The target is an acyltransferase from Pseudomonadota: MREYEALLDGMIPQTQGVIRVFDKALSREYNSPHRYEALRQFLLASRSNRLMIVLHETDPIDRQCPRVIDLARHFSSAVKIRQTLRPARHVYDPFVIFDATHYLHRFHYDHLRAAQGMNDVIGAQQLLDRFAEIWEASAAAVFADKTGL

The starting binder is a 79-residue minibinder: NRDMVIEFFSIANGGKERRYNIISYDAGARLYRLLIIKSSGNQRRYIASTAQDMQDIIEDLKPKLTDREFRIFMSLFDQ

Backbone model:
């Protein structure tokens, strides 16, 4: 997992428009100071920058990734966190897409078997199409001790 | 249990695409890596924790590889 997270951290500073995240649950590395600051700088760089997150399980975020909640509060128009509905619950391969040209793709939640694509518009488009379907089959996450995101 | 590295250039797509290729095993990380960089700037990096998983990746890539590339990548797993 350390190799995969290092690849992800290296790709954030190169991103100029949109980061799209699909996973089962949000990795605890999203609460690391390094990733938090990289994402904060990405969001500060332009008001049009977007962080779109869709997860099967959103309940752990409050305890495991409070810095992500902080980002969503401070950048409420740019950061969206959603939870999958039943039509999308069968998807088991996490991925992250950067600017429609770069991506990280894990084969399965439980295995270190992954691909990184750089300047791979065709591969990124395939994942973008999948992300759009998952995103349409999701709803805004609700955090019980907060007014919504 | 030992570091292994195979590194080579190749030509594909009817002579129109040059590639730089590395396949390796990092014994310290216990990780197989495959890197393909194309002259277009396209870059793909694959990682896997087992030999079988990396061989499965190479098999999935076979339609996009030349016969020579496929043979060289698979040779990492020869004795």
């Amino acid at each position: 997992m350390r190799e995969y997270e290092a690849l992800l951290d290296g790709m954030i500073p190169q991103t100029q428009g949109v980061i799209r995240v699909f996973d089962k649950a949000l990795s605890r590395e999203y609460n690391s100071p390094h990733r938090y600051e990289a994402l904060r700088q990405f969001l500060l760089a332009s008001r049009s920058n977007r962080l779109m997150i869709v997860l099967h399980e959103t309940d752990p975020i409050d305890r495991q990734c409070p810095r992500v909640i902080d980002l969503a509060r401070h950048f409420s128009s740019a950061v969206k966190i959603r939870q999958t509905l039943r039509p999308a619950r069968h998807v088991y391969d996490p991925f992250v897409i950067f600017d429609a040209t770069h991506y990280l793709h894990r084969f399965h939640y439980d295995h270190l078997r992954a691909a990184q694509g750089m300047n791979d518009v065709i591969g990124a488009q395939q994942l973008l199409d999948r992300f759009a379907e998952i995103w349409e089959a999701s709803a805004a996450a609700v955090f019980a001790d907060k007014t919504g995101l | 249990n030992r570091d292994m590295v195979i590194e080579f250039f190749s030509i594909a797509n009817g002579g129109k695409e040059r590639r730089y290729n590395i396949i390796s095993y990092d014994a310290g990380a216990r990780l197989y890596r495959l890197l393909i960089i194309k002259s277009s700037g396209n870059q793909r990096r694959y990682i896997a924790s087992t030999a079988q998983d990396m061989q499965d990746i190479i098999e999935d890539l076979k339609p996009k590889l030349t016969d020579r590339e496929f043979r060289i990548f698979m040779s990492l797993f020869d004795q």

The site centres on a target strand running from R113 to M118, flanked by loop residues L112, N119 and D120 and by a helix bearing E3, Y4 and L7. The binder's fourth strand and the loop after it pair with this stretch through backbone hydrogen bonds. Its third strand faces target E3, and its first helix lies against target R113.

All structures and changes in binding described here are computational predictions, not laboratory measurements. Each design is made from, and compared with, the parent sequence, meaning the best one so far. Swaps always refer to the binder.

R45V, in the fourth strand, lowers predicted affinity. Valine keeps the backbone hydrogen bond with target Q116 but loses arginine's additional bond to that residue and its packing against target L7. Binder I47 also loses touch with target E3. Valine is probably too short to reach across to the target helix.

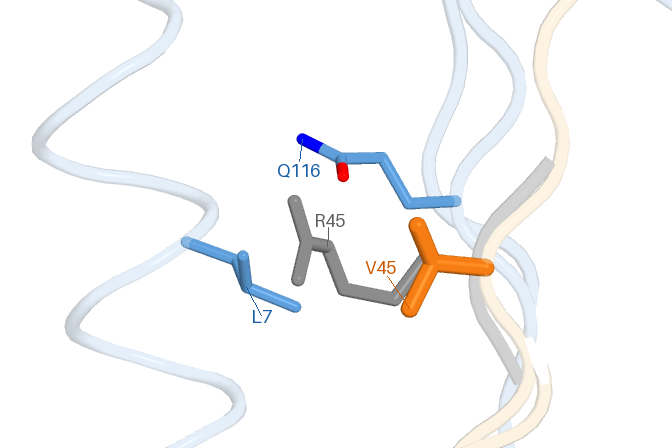
R45V beside target L7 and Q116, with the old side chain in gray, the new one in orange and target residues in blue. Dashes in these pictures mark polar contacts in a single prediction; the text counts only contacts that most of the models share.

With N1M, R44Y and Y46F together, the modelled interaction gets much weaker, and the binder cannot be placed reliably. In the parent sequence, R44 forms a salt bridge with target D120 and Y46 rests on target A115, while N1 makes no lasting contact. Loss of the charge or of the tyrosine hydroxyl could matter, but the effects cannot be separated.

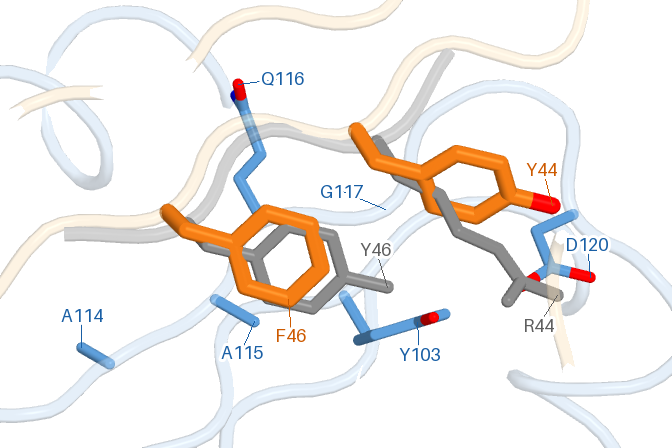
R44Y and Y46F, with target Y103, A114 to G117 and D120.

Combining L31H, R33K and G41N gives much lower predicted affinity and no dependable binding geometry. The swaps alter a hydrophobic contact with target E3 and L112, a salt bridge to E3, and a glycine whose backbone bonds to target N119. Any of the three could be responsible.

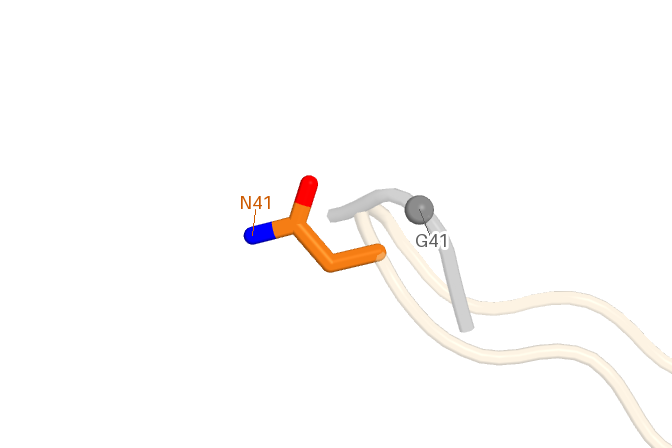
G41N, with no target residue near enough to be drawn.

I57T, in the first helix, strengthens the modelled interaction. Isoleucine simply lies against target R113, whereas threonine forms a hydrogen bond with it. A small hydroxyl-bearing side chain plausibly suits this charged neighbour better than a hydrocarbon does. This design becomes the parent sequence.

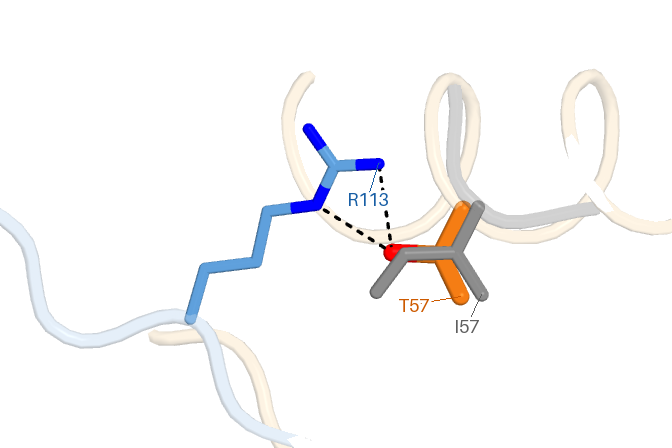
I57T next to target R113.

Predicted affinity is about the same after D56R, in the same helix. Aspartate only grazes target R113, while arginine packs against it and brings two positive charges close together. The added contact and the repulsion may cancel. The swap is not kept.

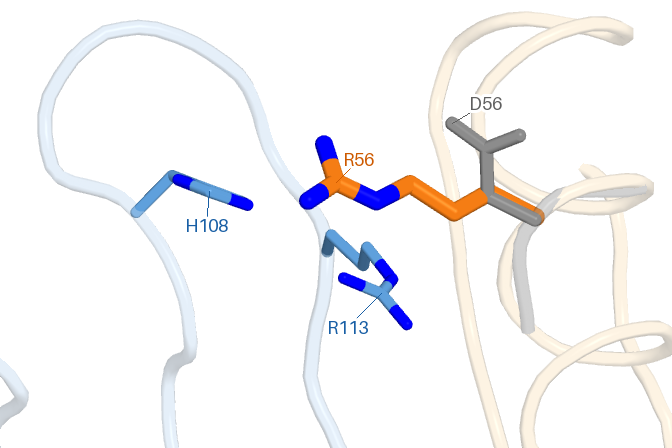
D56R with target H108 and R113.

L31N, in the third strand, makes the modelled interaction much weaker. Leucine leans on target E3 in the parent sequence, and with asparagine the binder has no reliable placement. Although its partner is acidic, this position seems to need nonpolar bulk, perhaps to cover the glutamate's aliphatic stem.

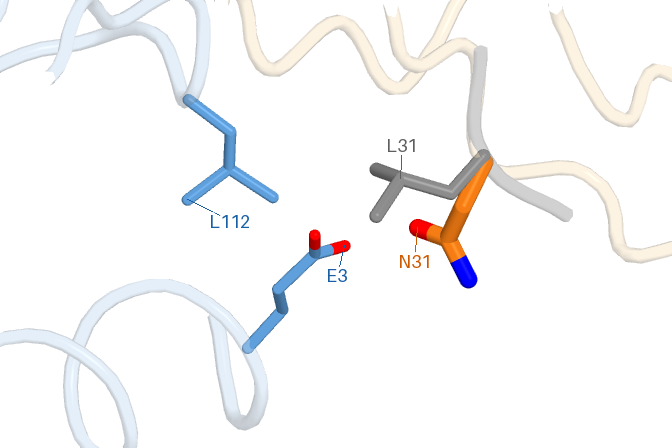
L31N with target E3 and L112.

Predicted affinity falls sharply with I47Y, in the fourth strand. Isoleucine fits among target E3, Y4 and A114. Tyrosine retains the E3 contact and the backbone bond to A114, but trades packing on Y4 and A114 for L7. Binder R45 meanwhile leaves L7 and lies against target Q116 without its side-chain hydrogen bond. The large ring appears to crowd its neighbour out of place.

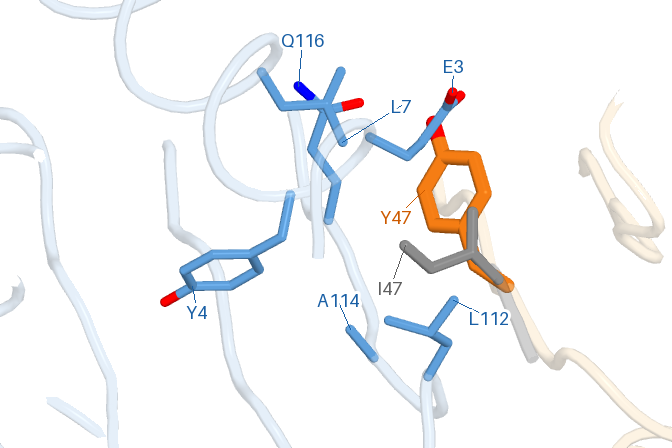
I47Y among target E3, Y4, L7, L112, A114 and Q116.

The design carrying Y46M has much lower predicted affinity. Tyrosine covers target A115 in the middle of the paired strands, and the methionine variant yields no trustworthy complex. A broad, rigid ring may cover the small alanine in a way that a flexible chain cannot.

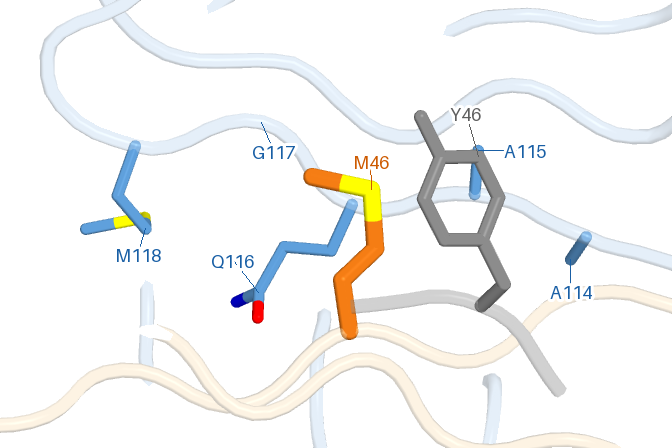
Y46M laid onto the parent sequence's pose, with target A114 to M118.

Q43L, I47V and S49V jointly weaken the modelled interaction a great deal, leaving the binding geometry uncertain. In the parent sequence these positions make backbone bonds to target M118, A114 and L112, respectively. Side-chain swaps need not break such bonds, but reduced bulk at 47 or branching in the loop at 49 might disturb the pairing. No single swap can be blamed.

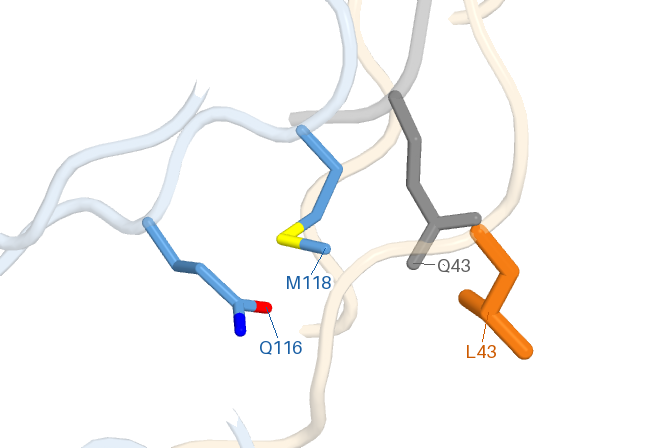
Q43L laid onto the parent sequence's pose, with target Q116 and M118.

For R33K, A48L and S49N, predicted affinity is much lower, and no well-defined complex emerges. Binder R33 ordinarily pairs with target E3, A48 just brushes target L112 and R113, and S49 sits against L112. Larger residues at the end of the strand may not fit, though the shorter reach of lysine could also contribute.

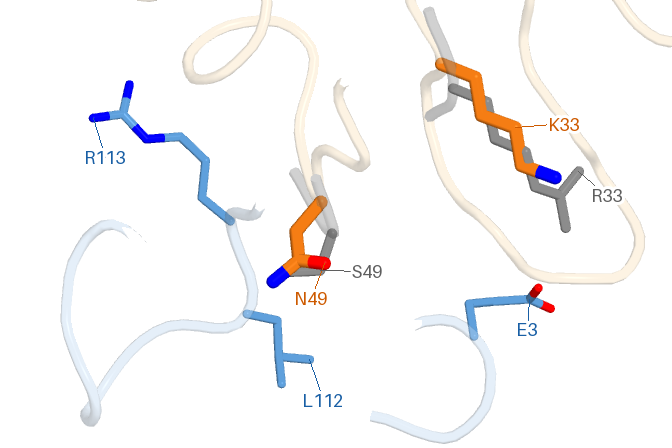
S49N and R33K with target E3, L112 and R113.

D53F, in the first helix, greatly weakens the modelled interaction. Aspartate lies against target R113, whereas phenylalanine leaves the binder without a settled position. The swap both adds bulk and removes a negative charge beside the arginine, and either could be costly.

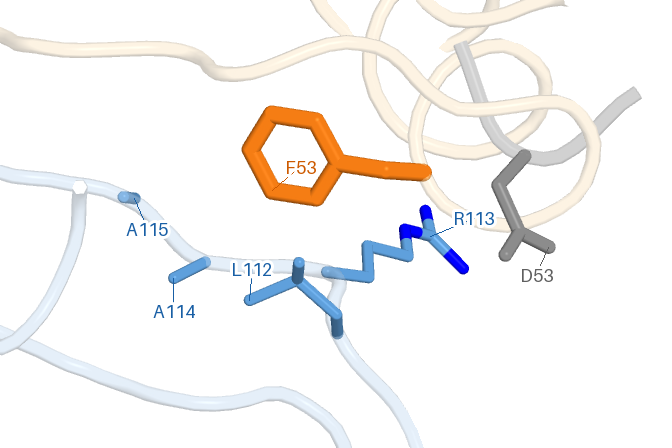
D53F laid onto the parent sequence's pose, with target L112 to A115.

Together, R33K, R45A and T57V give much lower predicted affinity. Three polar links to the target disappear: the salt bridge from position 33 to E3, the side-chain hydrogen bond from 45 to Q116, and the hydrogen bond from 57 to R113, which valine merely touches. Packing is also lost between position 45 and target L7, and between binder I47 and E3. The backbone bond to Q116 survives, suggesting that strand pairing needs side-chain support, although each swap's share is unknown.

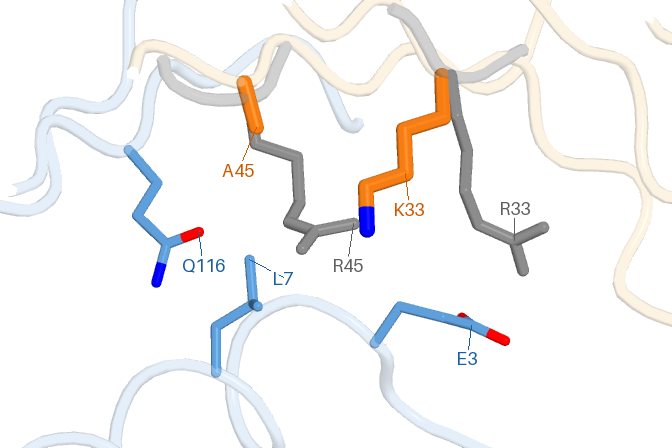
R45A and R33K with target E3, L7 and Q116.

The modelled interaction gets much weaker with R45E. Like valine, glutamate keeps only the backbone bond to target Q116, and binder I47 now loses contact with both target E3 and Y4. The penalty may reflect a shorter side chain combined with a negative charge placed near the helix that carries E3.

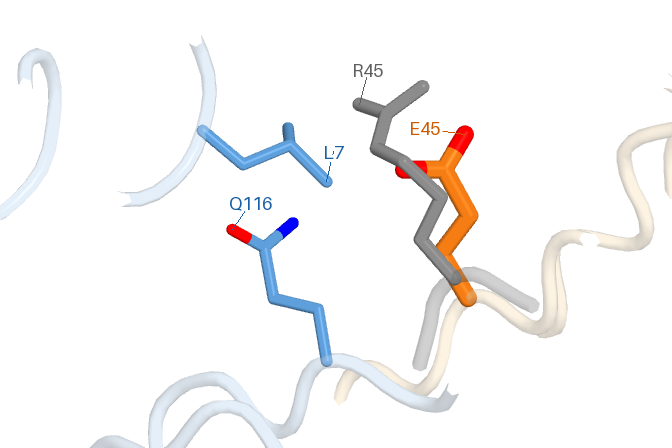
R45E with target L7 and Q116.

A design with R44K, R45P and D60K has far lower predicted affinity and cannot be positioned with confidence. Proline lacks the amide hydrogen used in strand pairing, here with target Q116. D60K reverses a charge that forms a salt bridge with target R113, and R44K alters the partner of target D120. The first two changes look the most disruptive chemically, but neither is tested alone.

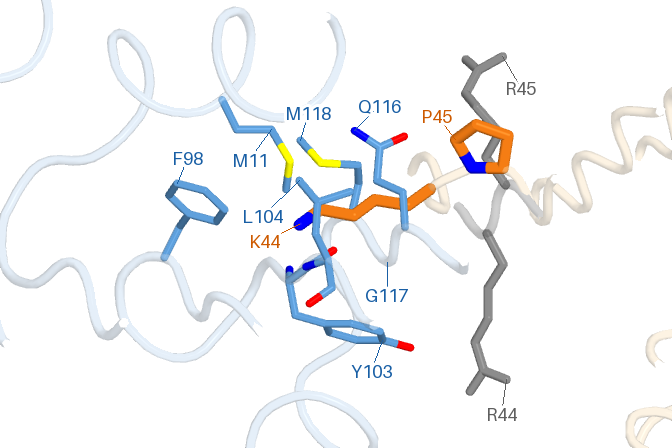
R45P and R44K laid onto the parent sequence's pose, with target residues including Y103, Q116, G117 and M118.

Q43I, in the fourth strand, raises predicted affinity. Isoleucine preserves the backbone bond with target M118 and adds packing against that methionine. Nearby, binder R45 shifts its packing from target L7 to Q116. A branched hydrophobic residue probably suits both the strand conformation and its nonpolar partner. Q43I joins I57T in the parent sequence.

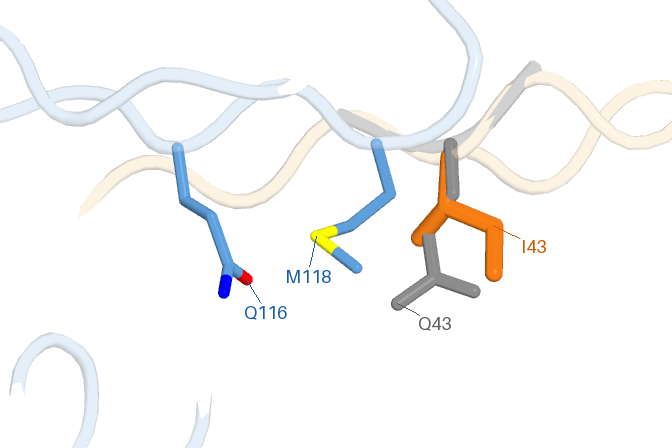
Q43I with target Q116 and M118.

With R33M, R44H and I47L, the modelled interaction gets stronger. Two salt bridges are given up: M33 has no persistent contact with the target, and H44 instead hydrogen-bonds to and packs against target D120. L47 keeps its backbone bond with target A114 and moves its packing from L112 and A114 to L7, while still touching E3 and Y4. Binder R45 also returns to L7. A better fit against the target helix may explain the gain, but no swap is isolated. All three are carried forward.

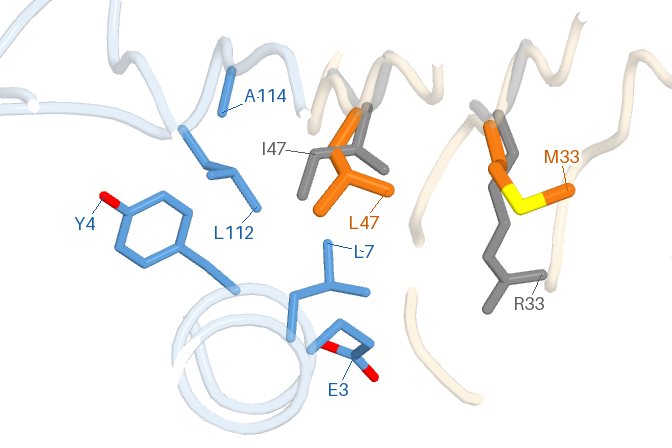
I47L and R33M with target E3, Y4, L7, L112 and A114.

Predicted affinity is lower with L31A. Alanine hardly reaches target E3, on which leucine rests, and new packing between binder S49 and target L112 does not make up the difference. As with asparagine, the result points to a need for a sizeable nonpolar side chain, and L31 stays.

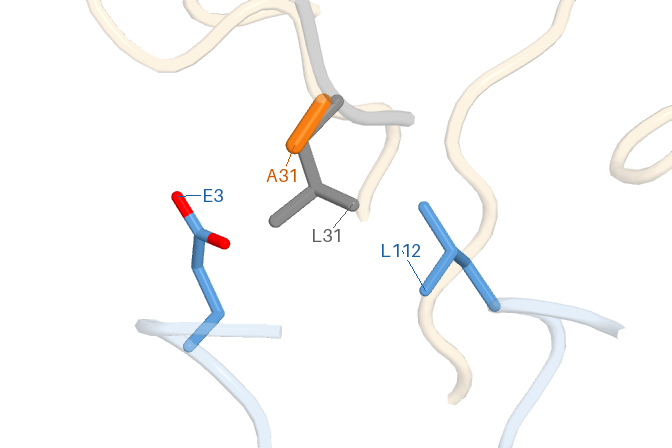
L31A with target E3 and L112.

D53N leaves the modelled interaction much weaker, with no reliable arrangement of the two chains. Asparagine is nearly the same size as the aspartate that lies against target R113. Loss of the negative charge is therefore the simplest explanation that covers both this swap and D53F.

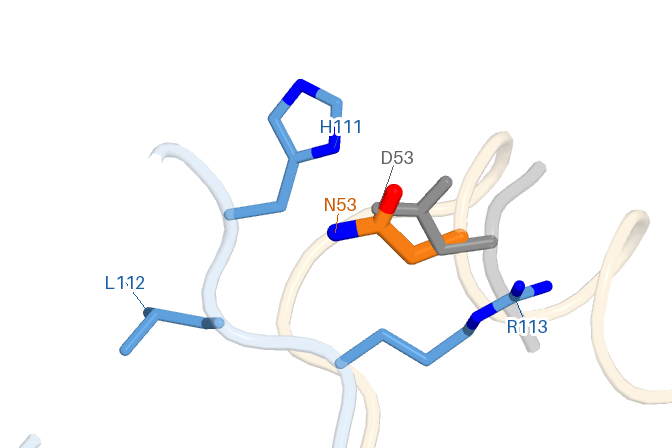
D53N with target H111, L112 and R113.

The combination of N1E, N42I and H44N gives higher predicted affinity. Position 42 exchanges a hydrogen bond to the backbone of target N119 for packing against target D120. N44 keeps a hydrogen bond to D120 without histidine's packing, and position 1 still makes no stable contact. Sharing D120 between two side chains may help, but the contacts do not clearly explain the gain. All three swaps are kept.

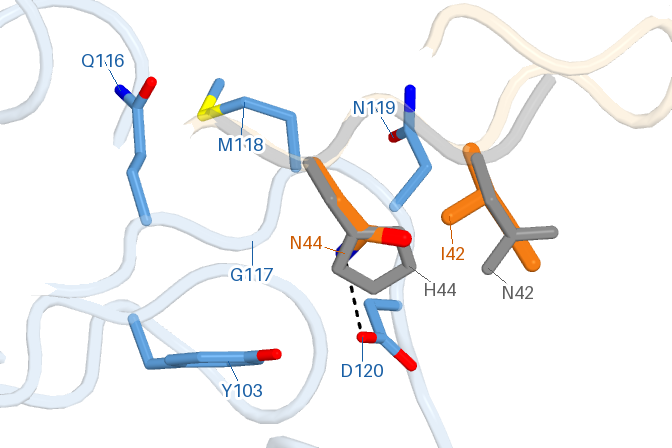
H44N and N42I with target Y103 and Q116 to D120.

The best design overall carries N1E, R33M, N42I, Q43I, R44N, I47L and I57T. Its interface is confidently modelled, and its predicted affinity is much higher than that of the starting binder.

Its sequence is: ERDMVIEFFSIANGGKERRYNIISYDAGARLYMLLIIKSSGIINRYLASTAQDMQDTIEDLKPKLTDREFRIFMSLFDQ

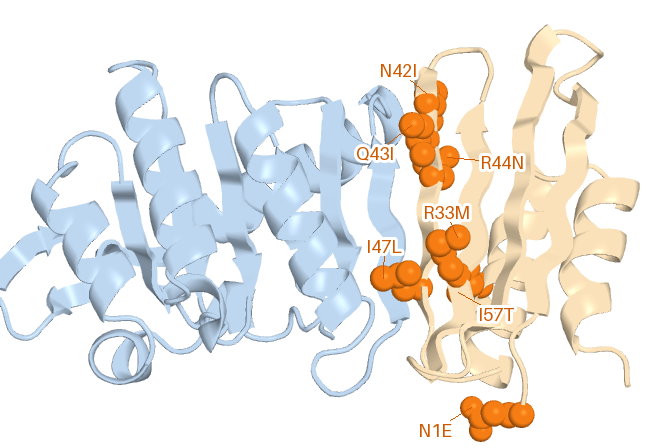
The whole final complex, with the target in pale blue, the binder in pale orange and side chains that differ from the start as orange spheres.

Against this target, the predictions favor a binder whose backbone at positions 43, 45, 47 and 49 pairs with target M118, Q116, A114 and L112. Along that stretch they favor hydrophobic isoleucine at 43 against M118, a long arginine at 45 reaching L7 and Q116, tyrosine at 46 over A115, and a medium aliphatic residue at 47 against the target helix. Leucine at binder position 31 adds cover for target E3. Around target R113, the preference is for polar and acidic partners: aspartate at 53, threonine at 57 and, less certainly, aspartate at 60. Target D120 is served by packing from position 42 and a neutral hydrogen-bonding residue at 44, and the salt bridges from 33 and 44 are dispensable, at least alongside the accompanying swaps.

The predictions disfavor short or acidic residues at binder position 45, a large ring at 47, methionine at 46, small or polar residues at 31, and loss of the negative charge at 53. Proline in the paired strand is probably also best avoided.